# A minibinder for a Tetraodon nigroviridis RNA methyltransferase

The target is an RNA methyltransferase from Tetraodon nigroviridis.

Target sequence: LDQVLHLQAGDAGVVRLFSRVYQSLTPGGLFILQAQPWSRYNRSKRASETTFRHFRKVRLKPDQFTSYLTESVGFSSYRLLTHTGRKPARTGKQRPVYLFYKGPAHRK

Starting binder sequence: EIKFIAIQIKDGRIYRIRFIRKNDPNGKVEVIVEEIKPDGSPEPIFVERAPAESEEEIIEIALKILERIENQ

Folding the sequences together gives this model.
Amino acid sequence: LDQVLHLQAGDAGVVRLFSRVYQSLTPGGLFILQAQPWSRYNRSKRASETTFRHFRKVRLKPDQFTSYLTESVGFSSYRLLTHTGRKPARTGKQRPVYLFYKGPAHRK
Amino acid sequence: EIKFIAIQIKDGRIYRIRFIRKNDPNGKVEVIVEEIKPDGSPEPIFVERAPAESEEEIIEIALKILERIENQ
Repeated sequence: LDQVLHLQAGDAGVVRLFSRVYQSLTPGGLFILQAQPWSRYNRSKRASETTFRHFRKVRLKPDQFTSYLTESVGFSSYRLLTHTGRKPARTGKQRPVYLFYKGPAHRK
Repeated sequence: EIKFIAIQIKDGRIYRIRFIRKNDPNGKVEVIVEEIKPDGSPEPIFVERAPAESEEEIIEIALKILERIENQ
């Protein structure tokens, strides 16, 4: 998920996109999400007047994606894929990549 | 075994990657890449085959495909 897209569409746009992703998966499916750190949002806030306005109003921040996707959208679980960088970047900026699991359909 | 992976790419497009295990003793799977249109319908983009025996291998293939699409 690109921070510029999030700032262009606002929280509502991201929520709709997450719902579309969820609906496009069958039970047992996987969703791979690369989150950007908040610092990239801050550096991108001036892309347009709209992005700056949305930046000031963001409530669904990248560190809240995992709880939102599991608690509100309905993914059953997640795990971190690339948090374990064996060679730390010299800048120290790592972008987490999450894997979300869509569980079996609720049948009863 | 079929797994679906959906990842958002620039401009809000959703790419879905399907992994279909053929009856192949070498562990190769058919990899089908689709775009999910706003109405929910899948549009095929391309198909390839790759060796994949584990979830980790499937994930690695998916990540490489998405990087290719993003770098077009």

All structures and outcomes here are computed predictions, untested by experiment.

## Binder strand 1 and the helix

The first candidate carries A to K at position 6, I to A at position 7 and P to S at position 38, which appear to compromise predicted binding. On strand 1, binder K6 lies against target L30 and I32, while A7 trades target I32 for V21. A charge beside these nonpolar residues may be costly. The starting design remains the current lead.

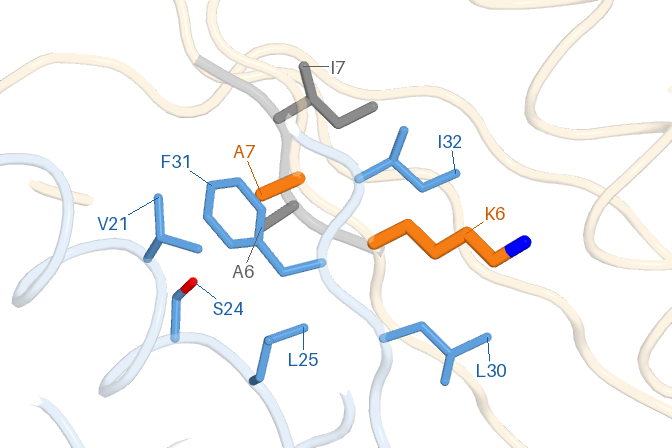
Binder A to K at position 6 and I to A at position 7 (old side chains gray, new orange), with target V21, L30 and I32 in blue. The close-ups each come from a single predicted structure, whose polar contacts are dashed; the text follows the consensus of the predictions, so the two can differ.

Applying F to I at position 4, I to F at position 5 and E to V at position 56 yields a looser predicted binder. The pose shifts, and the backbone hydrogen bond with target L30 passes from binder position 4 to 5. On the helix, uncharged V56 cannot keep the salt bridge to target R79.

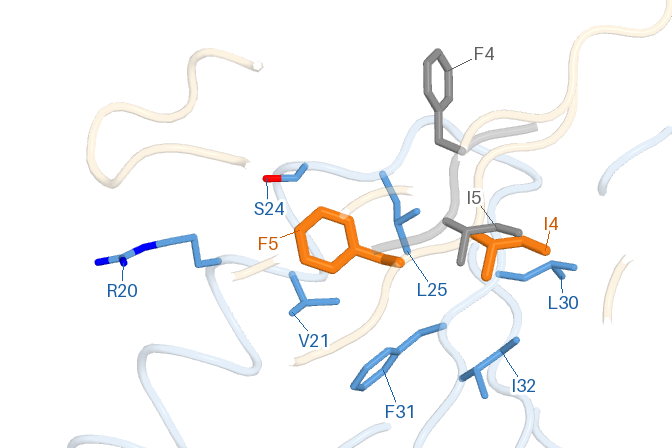
I to F at position 5 and F to I at position 4, with target S24, L25 and L30.

After I to V at position 14, E to L at position 55 and I to T at position 59, the binder is predicted to hold on far more loosely than the current lead. It cannot be placed reliably, so its contacts are unknown. All three original residues engage the target: I14 at target L17, R20 and V21, E55 at target Y101, and I59 at target L81 and L99.

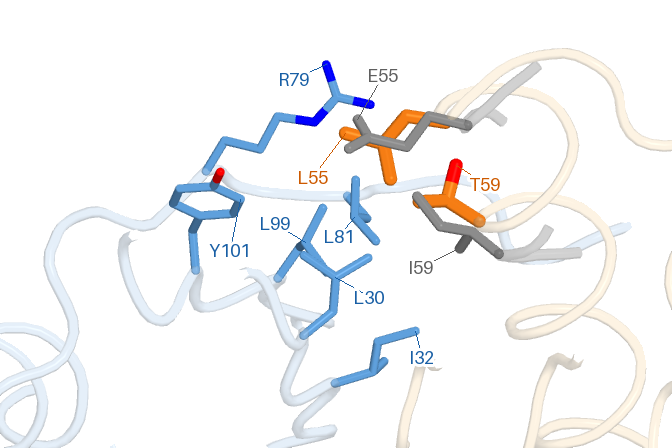
I to T at position 59 and E to L at position 55, with target L81, L99 and Y101.

Together, D to N at position 11, I to Y at position 59 and L to M at position 63 appear to weaken modelled binding. In a shifted pose, binder Y59 keeps target L81 but loses L99, perhaps because a broad ring fits poorly between the leucines. Binder M63 still meets target I32.

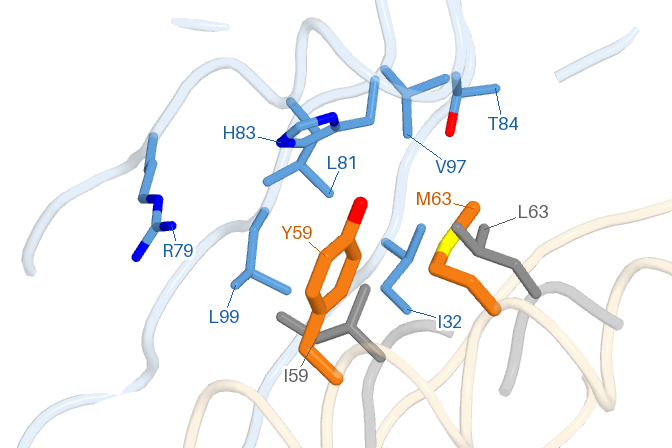
I to Y at position 59 and L to M at position 63, with target I32, L81 and L99.

## Strand pairing along target L30 to I32

Introducing Q to L at position 8, I to V at position 14 and E to D at position 57 gives a looser predicted binder. The binder moves, and its residue 8 leaves target L1, L5 and L17 for I32. On strand 2, the shorter V14 only grazes target L17 and loses R20 and V21, a possible source of the decline.

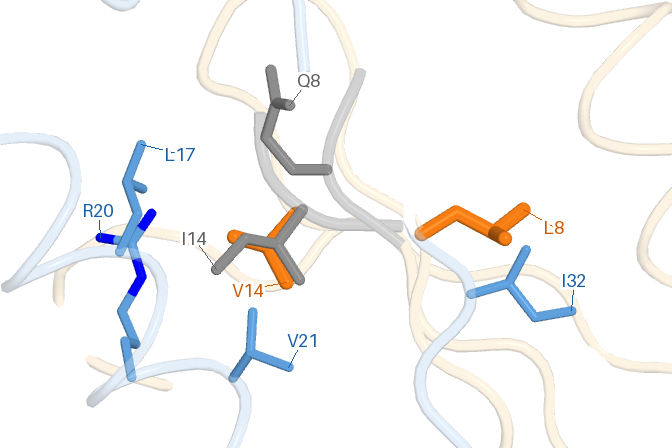
Q to L at position 8 and I to V at position 14, with target L17, V21 and I32 and the old binder overlaid on the new pose.

With A to V at position 6, Q to L at position 8 and R to P at position 21, the binder is expected to grip more tightly than the current lead. The pose changes: V6 rests on target L30 and I32, which alanine only brushes, L8 joins it at I32, and binder I7 pairs its backbone with target L30. Fuller nonpolar cover of this strand plausibly helps, though P21, in a loop without steady target contact, could act indirectly. This candidate becomes the current lead.

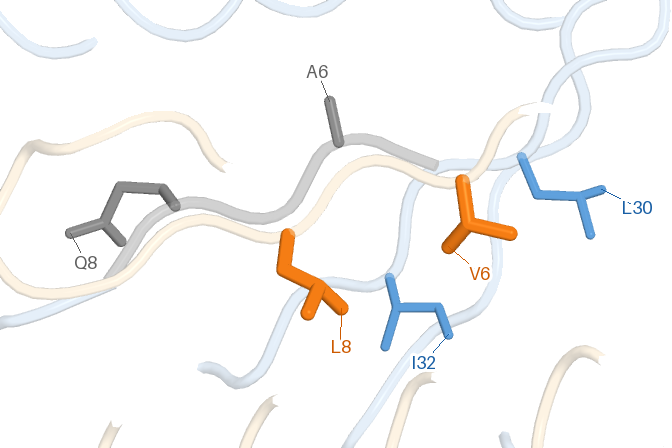
A to V at position 6 and Q to L at position 8, with target L30 and I32 and the old binder overlaid on the new pose.

Adding I to E at position 5, I to L at position 9 and L to M at position 63 appears to boost predicted binding. Binder E5 gains hydrogen bonds to the side chain and backbone of target T26, which an isoleucine side chain cannot make. L9 keeps target L17 and F31 and exchanges L1 and L33 for V21, while M63 stays on target I32. Binder R16 also gains a hydrogen bond to the backbone of target S24. No mutation can be credited alone, and all three pass into the current lead.

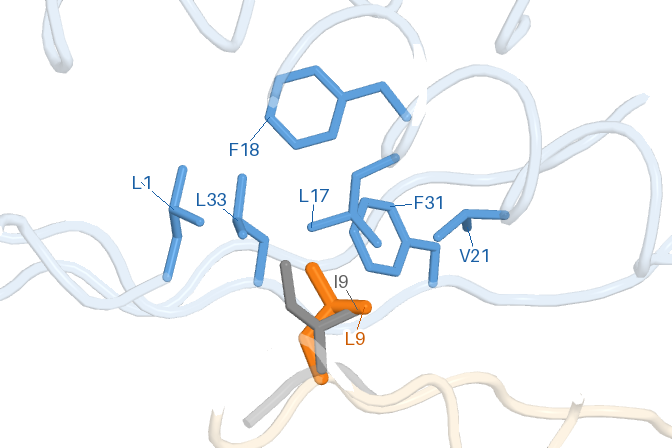
I to L at position 9, with target L17, V21 and F31.

## The binder helix and interface rim

Combining R to Q at position 16, E to K at position 55 and A to W at position 62 yields a far looser predicted binder. No dependable pose emerges. In the current lead, E55 forms a salt bridge with target R79 and a hydrogen bond with target Y101, so lysine may bring repulsion. Losing R16 or fitting a bulky tryptophan near target I32 could also matter.

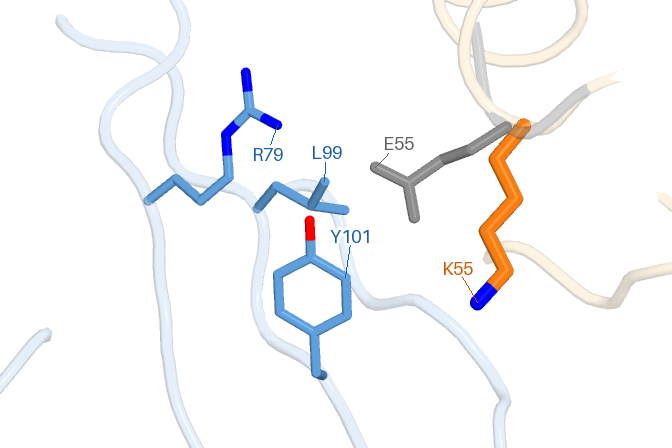
E to K at position 55, with target R79, L99 and Y101.

After F to Y at position 4, K to I at position 22 and L to M at position 66, the modelled hold is about as tight as the current lead's. Binder Y4 picks up target L30, while positions 22 and 66 still make no lasting contact. Binder I59 swaps target L99 for I32. These mutations are not kept.

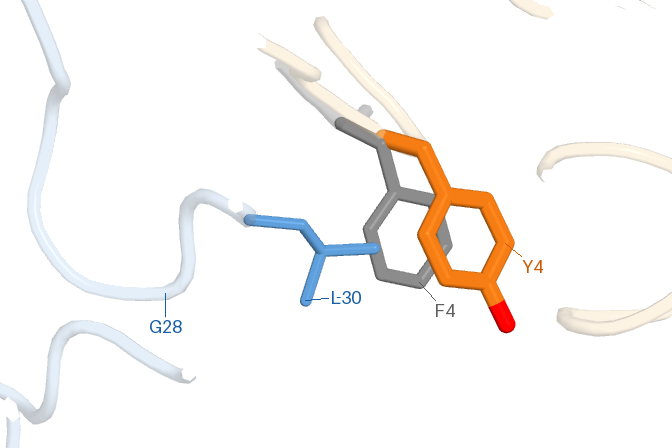
F to Y at position 4, with target G28 and L30.

In the predictions, P to F at position 38, E to H at position 56 and I to M at position 59 appear to compromise binding severely. Binder F38 settles against target R20, but on the helix H56 loses a faint contact with target R79 and M59 trades target L81 for I32. Binder E55 also stops leaning on target Y101, suggesting a less well seated helix.

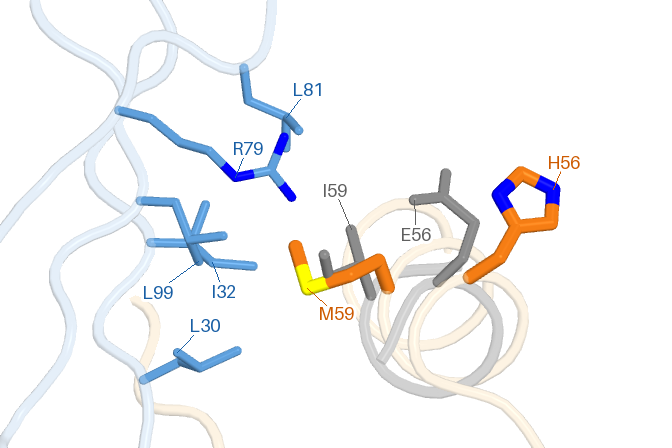
I to M at position 59 and E to H at position 56, with target I32, R79, L81 and L99.

## The target loop at L25 and T26

Applying F to Q at position 4, E to R at position 5 and V to A at position 6 produces a much looser predicted binder. R5 touches target T26 without glutamate's hydrogen bonds, and the small A6 loses target I32 and scarcely reaches L30. Binder R16 and I36 also lose their hydrogen bonds to target S24 and R20.

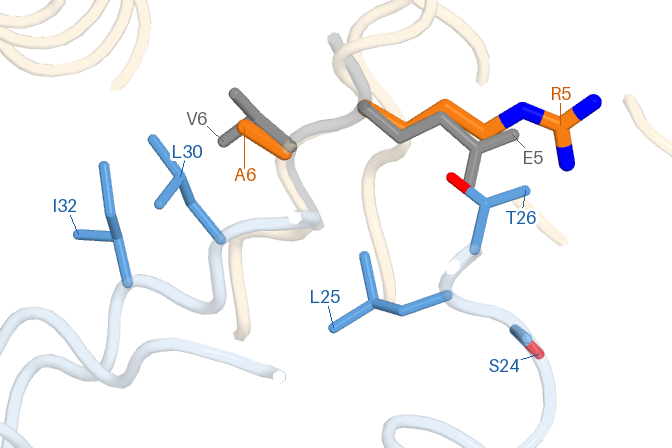
E to R at position 5 and V to A at position 6, with target T26, L30 and I32.

Following E to S at position 5, V to Y at position 6 and L to I at position 8, the binder is expected to hold far more loosely than the current lead. S5 only skims the target loop, perhaps being too short, and loses the backbone bond with target L30. Y6 keeps target L30 but not I32, although binder I8 retains its contact there.

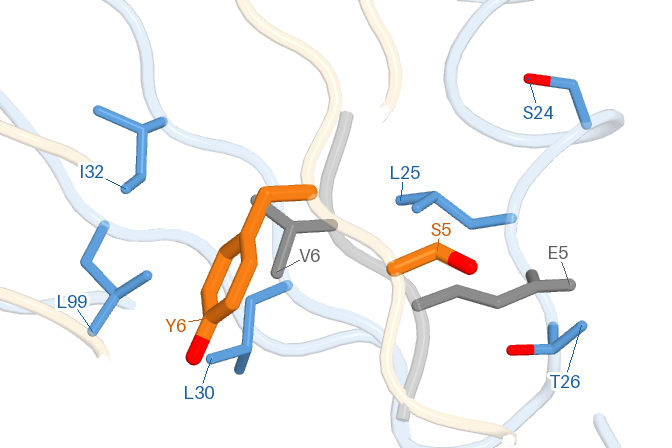
E to S at position 5 and V to Y at position 6, with target T26, L30 and I32.

Together, E to M at position 5, I to S at position 7 and D to V at position 11 appear to cut predicted binding sharply. The backbone pairing survives, but M5 loses target T26. S7 hydrogen-bonds to target S24 while giving up V21 and F31, so strand pairing seems insufficient without suitable side chains.

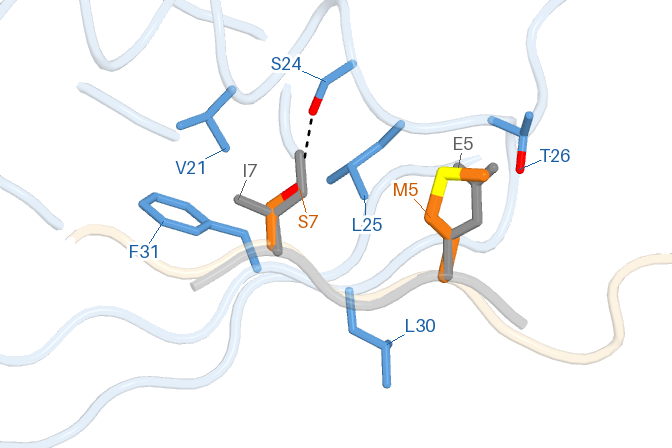
I to S at position 7 and E to M at position 5, with target V21, S24, T26 and F31.

Introducing E to R at position 5, P to H at position 38 and E to F at position 55 yields a far looser modelled binder. R5 keeps a hydrogen bond to target T26 but loses the one to its backbone. F55 replaces polar links to target R79 and Y101 with nonpolar contact at L30 and L99. Closer contact between H38 and target R20 does not appear to compensate.

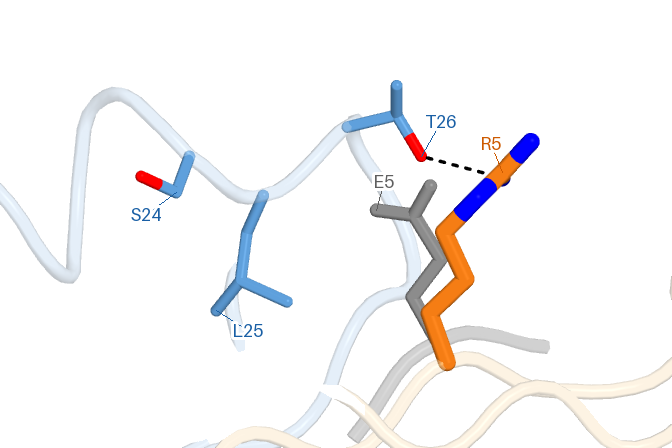
E to R at position 5, with target S24, L25 and T26.

After E to Q at position 5, V to A at position 6 and I to T at position 36, the predicted grip is much looser than the current lead's. Q5 retains only its backbone bond with target L30, and A6 again loses target I32. On strand 3, T36 lets go of target R20 and S24, so the cost may be spread over several sites.

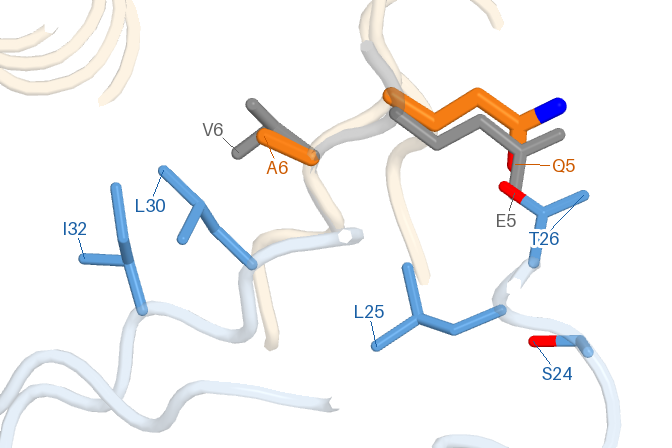
E to Q at position 5 and V to A at position 6, with target T26, L30 and I32.

## The target helix from L17 to S24 and its adjoining loop

As modelled, V to Y at position 6, I to M at position 14 and I to M at position 59 appear to weaken binding greatly. M14 loses target L17, and M59 trades target L99 for R79. Y6 reaches target L99, but binder I7 and L8 lose target F31 and I32 respectively, suggesting that the ring disturbs its neighbours.

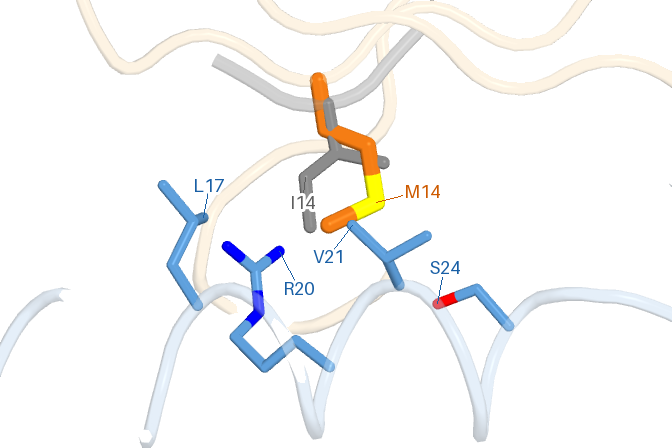
I to M at position 14, with target L17, R20 and V21.

Combining I to V at position 7, R to L at position 16 and I to V at position 36 gives a looser predicted binder. All three changes reduce contact with target S24. Both shorter valines lose it while keeping their backbone bonds, and the L16 side chain cannot donate arginine's hydrogen bond.

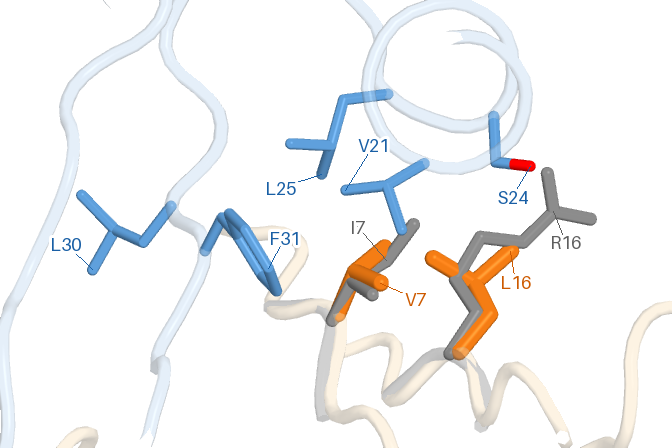
I to V at position 7 and R to L at position 16, with target V21, S24 and L25.

With F to L at position 4, E to M at position 5 and L to W at position 9, the binder is predicted to hold far more loosely than the current lead. W9 gains target F18 and L33 but loses V21, and M5 again lacks the bonds to target T26. Binder R16 and I36 lose their hydrogen bonds too, possibly because tryptophan props the sheet away from the target helix.

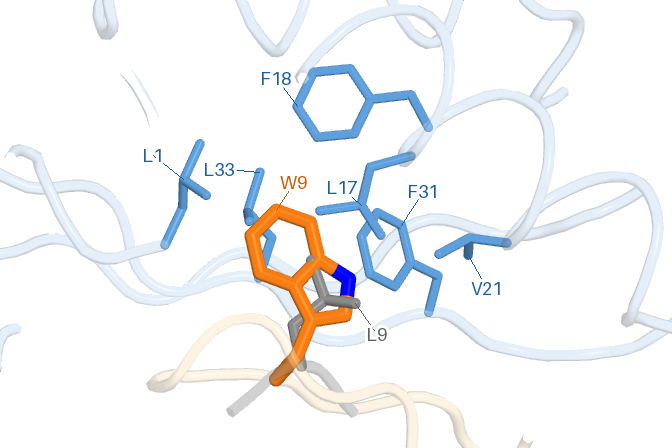
L to W at position 9, with target F18, V21, F31 and L33.

Jointly, E to Q at position 5, P to H at position 38 and M to R at position 63 appear to compromise predicted binding. Here Q5 preserves both hydrogen bonds to target T26, though it loses L25, and H38 meets target R20. R63 leaves target I32 for glancing contacts with T82, T84 and V97, plausibly because its charge suits that nonpolar site poorly.

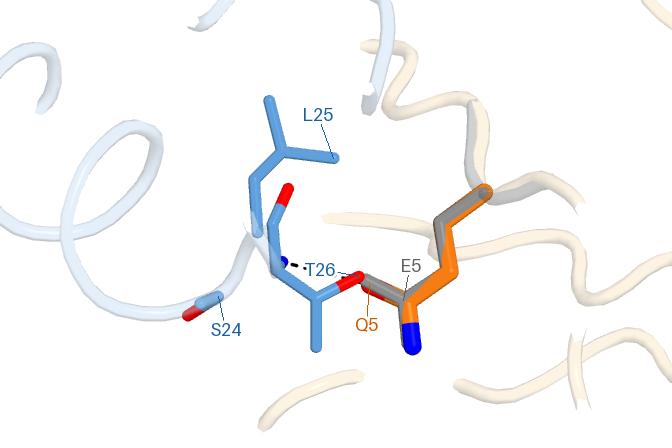
E to Q at position 5, with target S24, L25 and T26.

## The whole interface

The best design is the seventh candidate, which differs from the start by E5, V6, L8, L9, P21 and M63. It is predicted to bind far better than the starting binder, with a confidently modelled interface.

Final binder sequence: EIKFEVILLKDGRIYRIRFIPKNDPNGKVEVIVEEIKPDGSPEPIFVERAPAESEEEIIEIAMKILERIENQ

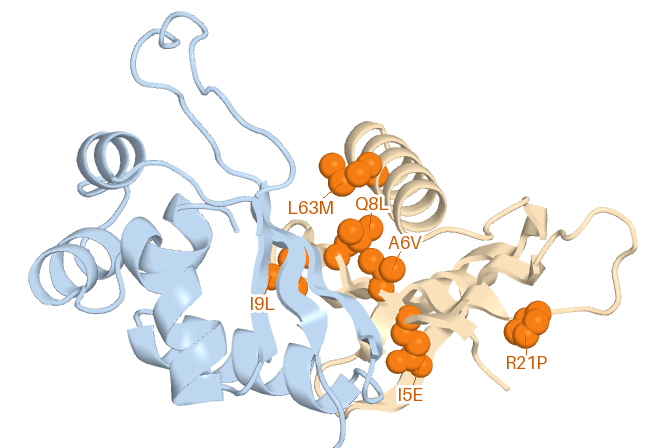
The final complex, with the target pale blue, the binder pale orange and side chains that differ from the start as orange spheres.

The predictions favor a binder strand that pairs with target L30 and I32 through the backbone of positions 5 and 7. Its preferred side chains are glutamate at 5, to hydrogen-bond with target T26, followed by medium-sized aliphatic residues: V6 and L8 over target I32, and I7 and L9 against target V21 and F31.

Along the target helix, they favor isoleucine at binder positions 14 and 36, and arginine at 16 to reach the backbone of target S24. On the binder helix, they favor an acid at 55 for target R79 and Y101, isoleucine at 59 for target L81 and L99, and a nonpolar residue at 63 for target I32.

Because every candidate carries several mutations, single-position preferences remain inferences. With that limit, the predictions argue against shrinking binder positions 6, 7, 14 or 36, placing large rings at 6, 9 or 59, and putting positive charge at 5, 6, 55 or 63.